The target is VapC, a bacterial ribonuclease: MTVAPTHLLDTSVYSQVLKPRPLPSVVRRWQQLGDDRLAISSICEAELLYGLALRGSERLYASYERALKDRLRMFAVDRAVAVAFAASKAAQREKGRMVADLDLLIAATAKAHGLVVATTNAKHFNLLEGLAVEDWSQ

The starting binder is a nanobody: EVQLVESGGGLVQPGGSLRLSCVGSGRTFNKYPVGWYRQAPGQEPEFLARIRTNGIAYYADSVKGRFTISRDLAKSTVYLQMDYLKPEDTAVYYCNANPFSLVLDAWGQGTQVTVSS

Folding the sequences together gives this model.
């Protein structure tokens, strides 16, 4: 029986695996849930890979291959995500708010799949209606 | 905490086979995917294969078709069946369930596999 994900990691949590000193709160919550409960969006993967490309470190990329590549379920930006994104962005514009498109796409992925966003930057997501958010910085 | 112990390594001729075992201790073993890695002297550890608790397996291209990972949750054991071994497969083999331990270089003792004629 396949276990379904419950949480979608944003980049601030996902990238902790590659840090020399990951936040203990992230390590604990990740280990309590287990990989089968965790997912990422393709946007989160893109942000991580962009960070690696900027660093240009062969060692860091090897760490990504060992620890993260093909580890977690990954959701693409498909039609359901696109619909959720469009609705959220329109609602934010109507309220005069400007939320970064990449954060909106991550949130839209979570909404489309009924997932809780796990982040160390909860303020990025707290303004978005209908989104369950967990702050993993604590 | 999950502690994992590797075993089953040895000396084998090219073309031979070995089966490695990764035995877990701790009450949460069944919550973790388990991966196999190897490290030759002077090299960074290389990912080989990972198996989730539901039995879904992933393989590095370097070993796909030759290595098979399997899992017995009742025995808290993960196996790596290695066939058609080559001298370049010579390394210390490790199993690991915790992605964060790679940052800390917190490997177990591992099990030596030597492929030599």
């Amino acid at each position: 029986m396949t276990v379904a994900p419950t949480h979608l990691l944003d980049t601030s949590v996902y990238s902790q695996v590659l840090k020399p000193r990951p936040l203990p709160s992230v390590v604990r919550r990740w280990q309590q849930l287990g990989d089968d409960r965790l997912a990422i969006s393709s946007i989160c993967e893109a942000e991580l890979l962009y960070g690696l490309a900027l660093r240009g470190s062969e060692r860091l990329y090897a760490s990504y291959e060992r620890a993260l590549k093909d580890r977690l379920r990954m959701f693409a930006v498909d039609r359901a995500v696109a619909v959720a994104f469009a609705a959220s962005k329109a609602a934010q514009r109507e309220k005069g708010r400007m939320v970064a498109d990449l954060d909106l796409l991550i949130a839209a992925t979570a909404k489309a799949h009924g997932l809780v966003v796990a982040t160390t930057n909860a303020k990025h997501f707290n303004l978005l209606e209908g989104l369950a958010v967990e702050d993993w910085s604590q | 905490e999950v502690q994992l112990v590797e075993s089953g390594g040895g000396l084998v001729q090219p073309g031979g086979s070995l089966r490695l075992s990764c035995v877990g201790s701790g009450r949460t073993f069944n919550k973790y995917p388990v991966g196999w890695y190897r490290q030759a002297p002077g090299q960074e550890p290389e990912f080989l294969a990972r198996i989730r608790t539901n039995g879904i397996a992933y393989y590095a291209d370097s070993v796909k078709g030759r290595f098979t990972i399997s899992r017995d949750l009742a025995k808290s054991t993960v196996y790596l069946q290695m066939d058609y071994l080559k001298p370049e497969d010579t390394a210390v083999y490790y199993c690991n369930a915790n992605p964060f331990s790679l940052v800390l270089d917190a490997w177990g003792q591992g099990t030596q596999v030597t492929v030599s004629s």

In the starting model, the binder's CDR3 lies over a largely nonpolar target patch around V17, P22, V27 and W30. Its other loops and framework meet a charged stretch that includes target D35, D36, R66 and R71.

Residues are numbered sequentially along each chain, not by an antibody scheme. Each variant carries substitutions in the binder and is compared with its parent, the best design so far. All structures and binding effects are computed, and none has been tested experimentally.

## Variant 1

Q: What does N98L do in CDR3?

A: It is predicted to strengthen binding and is carried forward. N98 hydrogen-bonds to target Q31, whereas L98 rests against target A67 and R71 and bonds to R71 through its backbone. Binder R50 also loses a like-charge encounter with R71. Leucine probably suits the alanine and the arginine's hydrocarbon stem.

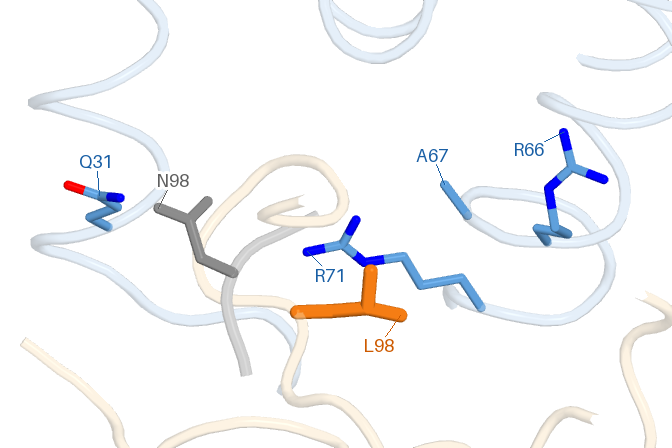
N98L, with the old side chain gray, the new one orange, and target Q31, R66, A67 and R71 blue. These views use one predicted model apiece and draw its polar contacts as dashes; the text goes by what most predictions agree on, which may be fewer bonds.

## Variant 2

Q: How does P33A/Y58R/L102P, spanning all three CDRs, fare?

A: It is predicted to bind far worse and is dropped. In the parent, P33, Y58 and L102 touch target D35, D70 and R66, respectively. The variant cannot be placed reliably. Proline may distort CDR3, but no substitution is isolated here.

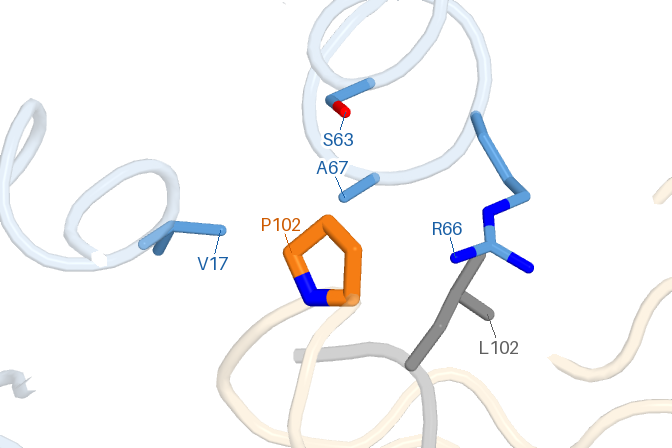
L102P with target V17, S63, R66 and A67.

## Variant 3

Q: What follows from N54E/Y58W/F100M in CDR2 and CDR3?

A: The set is expected to reduce affinity sharply, so the parent stays. Parental N54 grazes target D36, Y58 meets D70, and F100 fills the nonpolar patch. With no dependable model of the new complex, the cause remains open.

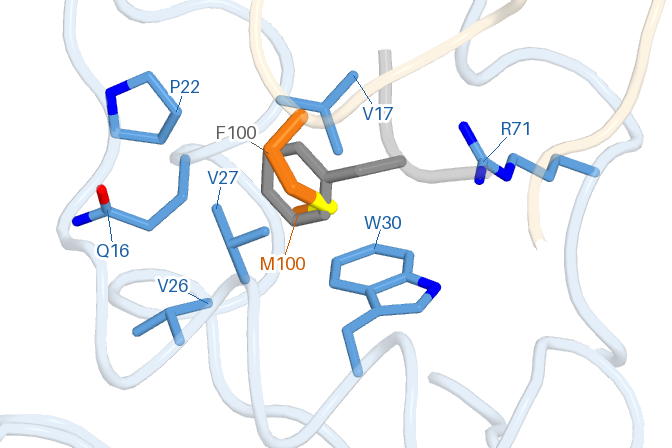
F100M with target V17, P22, V26, V27 and W30.

## Variant 4

Q: What about F100Q alone?

A: It is predicted to be strongly deleterious and is discarded. F100 nestles among target Q16, V17, P22, V26, V27 and W30, with its backbone bonded to R71. The variant's placement is uncertain, but a polar amide is probably a poor replacement for a phenyl ring in these surroundings.

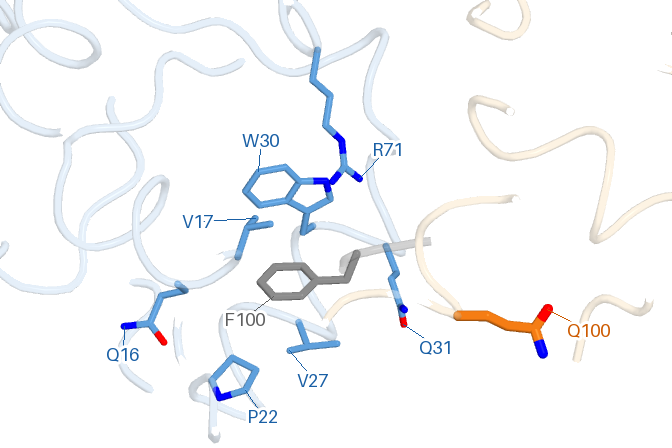
F100Q, overlaid on the parent's pose, with target V17, P22, V27 and W30.

## Variant 5

Q: How does R52V in CDR2 compare with the parent?

A: It is superior by the score and becomes the parent. R52 hydrogen-bonds to the backbone of target R71 and L72, while V52 simply leans on R71. Binder P33 and I56 gain contacts with target R71 and D70, respectively. A nonpolar group may sit more comfortably beside R71 than another positive charge does.

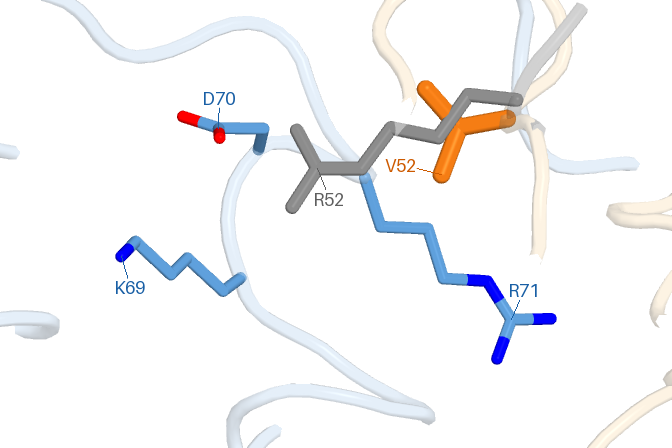
R52V, with the old binder overlaid on the new pose, beside target K69, D70 and R71.

## Variant 6

Q: What is the effect of Y32F/N54Y/Y58R in CDR1 and CDR2?

A: It is expected to enhance affinity, and all three substitutions are kept. Where N54 only brushes target D70, Y54 lies along R71, L72 and R73 and hydrogen-bonds to the backbone of D70 and L72. F32 gains contact with target Q31. R58 gives up tyrosine's contacts with target E65 and R66 and sits near the like-charged K69. Y54 looks the likeliest contributor, although it is not tested alone.

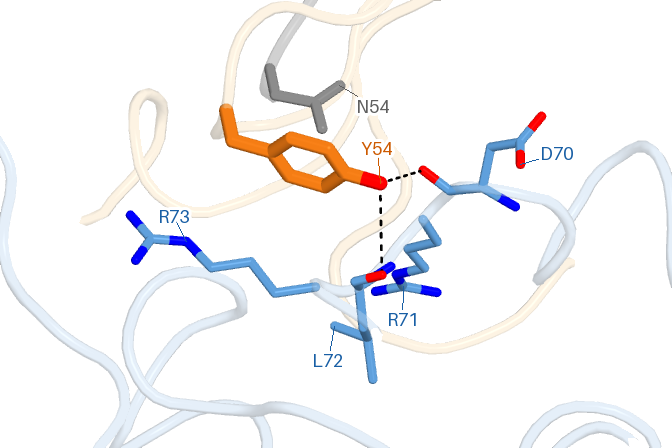
N54Y with target D70, R71, L72 and R73.

## Variant 7

Q: What does T53S do in CDR2?

A: It is predicted to be neutral and is not adopted. T53 rests on target D35, while serine skims D35 and D36. Threonine's methyl group seems to add little.

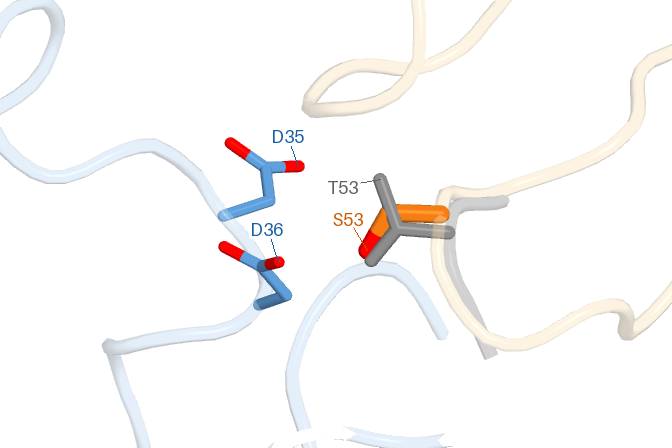
T53S with target D35 and D36.

## Variant 8

Q: How does V52F/V103A/D105E in CDR2 and CDR3 fare?

A: It is predicted to bind better and takes over as parent. F52 covers target D70 as well as the R71 that valine reaches. D105 has no steady partner, but the longer E105 forms a salt bridge with target R66. A103 loses only a glancing contact with target P20. Both the ring and the salt bridge may help.

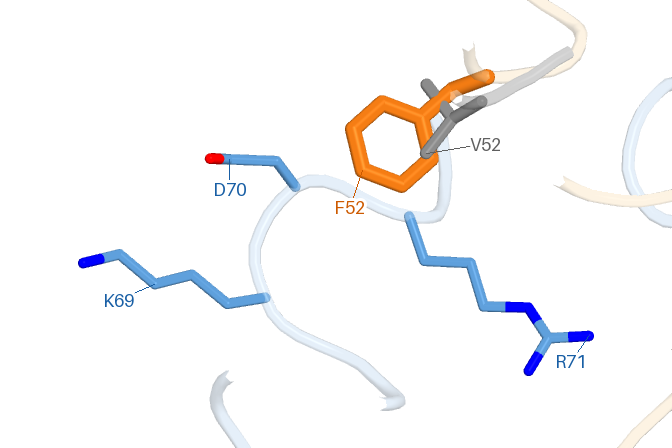
V52F with target K69, D70 and R71.

## Variant 9

Q: What does T53S do in this new parent?

A: Predicted binding is essentially unchanged, and T53 stays. Both residues contact target D35 and D36 and hydrogen-bond to the D36 backbone, suggesting that either small hydroxyl side chain serves.

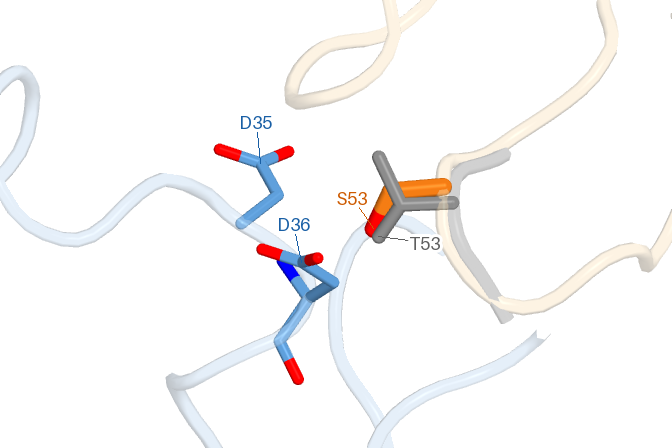
T53S beside target D35 and D36.

## Variant 10

Q: What comes of P33A/Y54S/P99L, with one substitution in each CDR?

A: It is far inferior by the score and is dropped. S54 keeps only a faint touch on target D70, losing tyrosine's hydrogen bond and its spread across D70 to R73. A33 loses target R71, while L99 gains a backbone bond to Q31. The lost packing plausibly outweighs that gain.

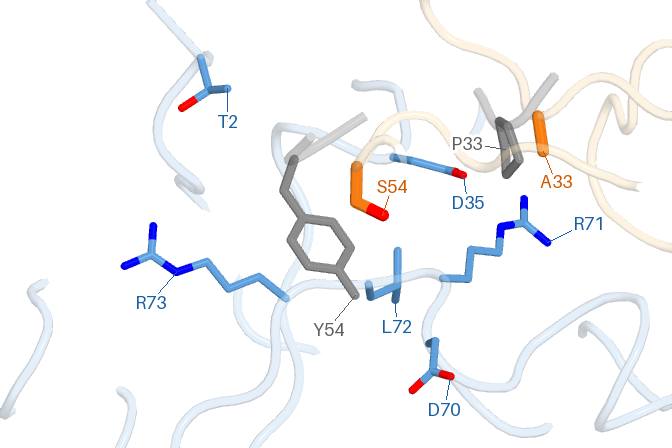
Y54S and P33A with target D35, D70, R71, L72 and R73.

## Variant 11

Q: How does S101I in CDR3 compare?

A: It is predicted to weaken binding greatly, so S101 remains. Both side chains touch target V17. Elsewhere, binder Y37 loses its hydrogen bond to target R66, and L98 its packing against R71. The branched bulk may shift the loop, but the contacts do not explain so large an effect.

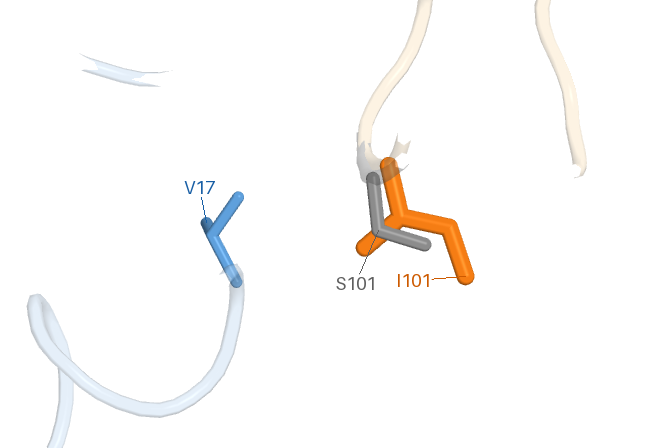
S101I with target V17.

## Variant 12

Q: What happens with F52Y?

A: It is predicted to be neutral, and the parent is retained. Tyrosine preserves the ring's contacts with target D70 and R71. It adds a hydrogen bond to the K69 backbone, which perhaps only repays the cost of taking a hydroxyl out of water.

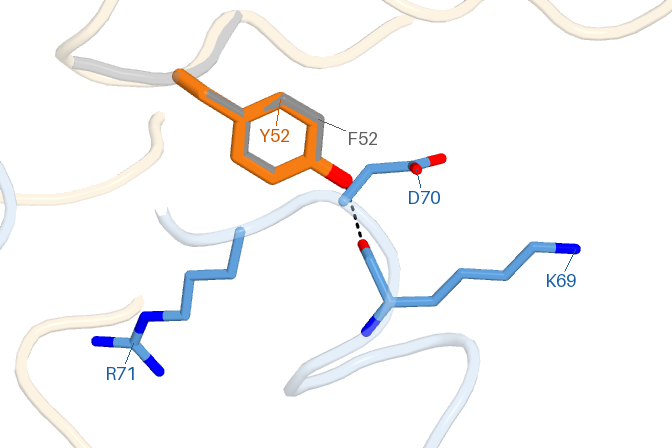
F52Y with target K69, D70 and R71.

## Variant 13

Q: What happens with F52Q?

A: It is expected to reduce affinity and is set aside. Glutamine still meets target D70 and R71 and adds a bond to the D70 backbone. However, the salt bridges from binder K31 to target D36 and from binder R58 to target D70 disappear. A broad, rigid ring may support this region better than a flexible amide.

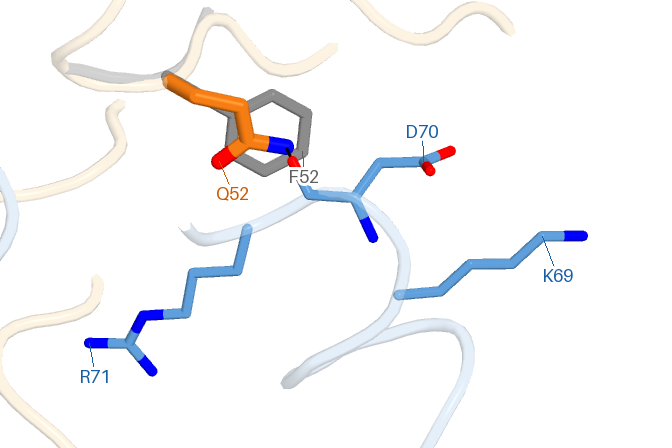
F52Q with target K69, D70 and R71.

## Variant 14

Q: How does F52S/F100W/L102H fare?

A: It is predicted to bind worse and is not kept. S52 retains target R71 but loses D70. W100 occupies the nonpolar patch without touching target V26, and H102 gives up leucine's contacts with target S63, R66 and A67. Any of these losses could contribute.

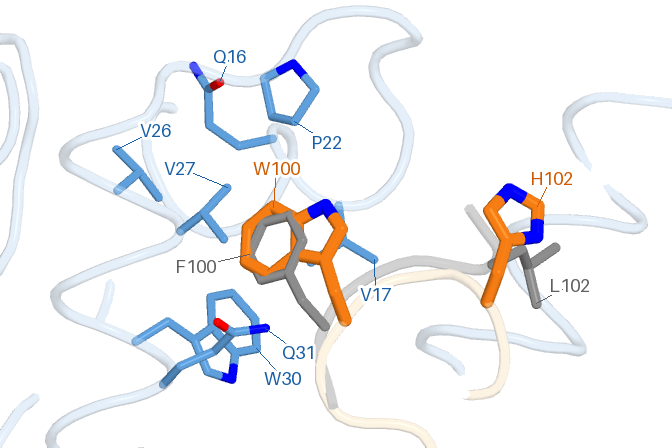
F100W and L102H with target V17, P22, V26, V27 and W30.

## Variant 15

Q: What is the effect of P33A/F52K/R58K?

A: It is predicted to be strongly deleterious, and the parent stands. A33 loses target R71, K52 only grazes the D70 and R71 that phenylalanine covers, and K58 lacks arginine's salt bridge to D70. A positive charge at binder position 52 may again be unfavorable, though the three effects cannot be separated.

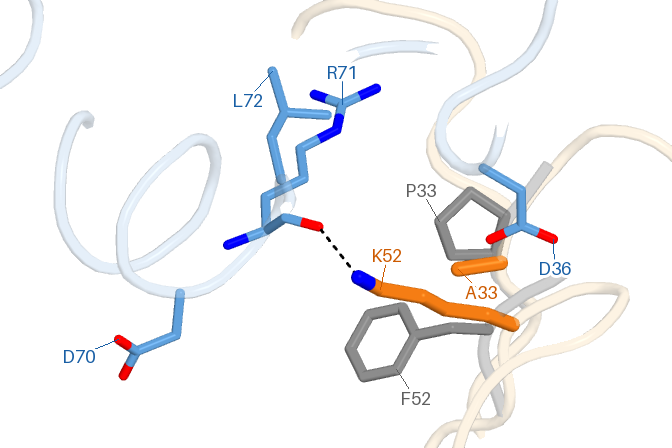
F52K and P33A, with the old binder overlaid on the new pose, near target D36, D70, R71 and L72.

## What the predictions favor

The best design is variant 8, which carries Y32F/R52F/N54Y/Y58R/N98L/V103A/D105E. It is far superior to the start by the score, and its interface is modelled with confidence.

Its sequence is: EVQLVESGGGLVQPGGSLRLSCVGSGRTFNKFPVGWYRQAPGQEPEFLARIFTYGIARYADSVKGRFTISRDLAKSTVYLQMDYLKPEDTAVYYCNALPFSLALEAWGQGTQVTVSS

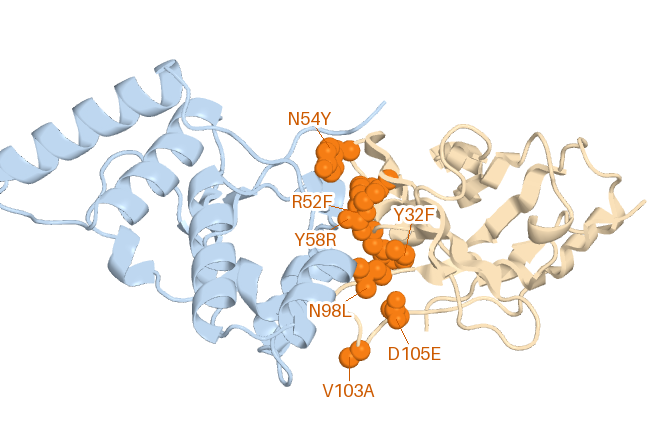
The final complex, with the target pale blue, the binder pale orange and the side chains that differ from the start as orange spheres.

In CDR3, the predictions favor phenylalanine at 100 for the target's nonpolar patch, leucine at 98 against target A67 and R71, and a small serine at 101. In CDR2, they favor phenylalanine or tyrosine at 52 over target D70 and R71, with threonine or serine at 53 beside D35 and D36.

Other preferences rest on combined substitutions and are less certain. These are binder Y54 along target D70 to R73, P33 against target R71, L102 against target S63, R66 and A67, and salt bridges from binder R58 to target D70 and from binder E105 to target R66.

The predictions argue against glutamine at binder position 100, isoleucine at 101, and positive or flexible polar side chains at 52. On this target, an extra hydrogen bond appears to be a poor trade for a well-placed nonpolar or aromatic side chain, even beside charged residues.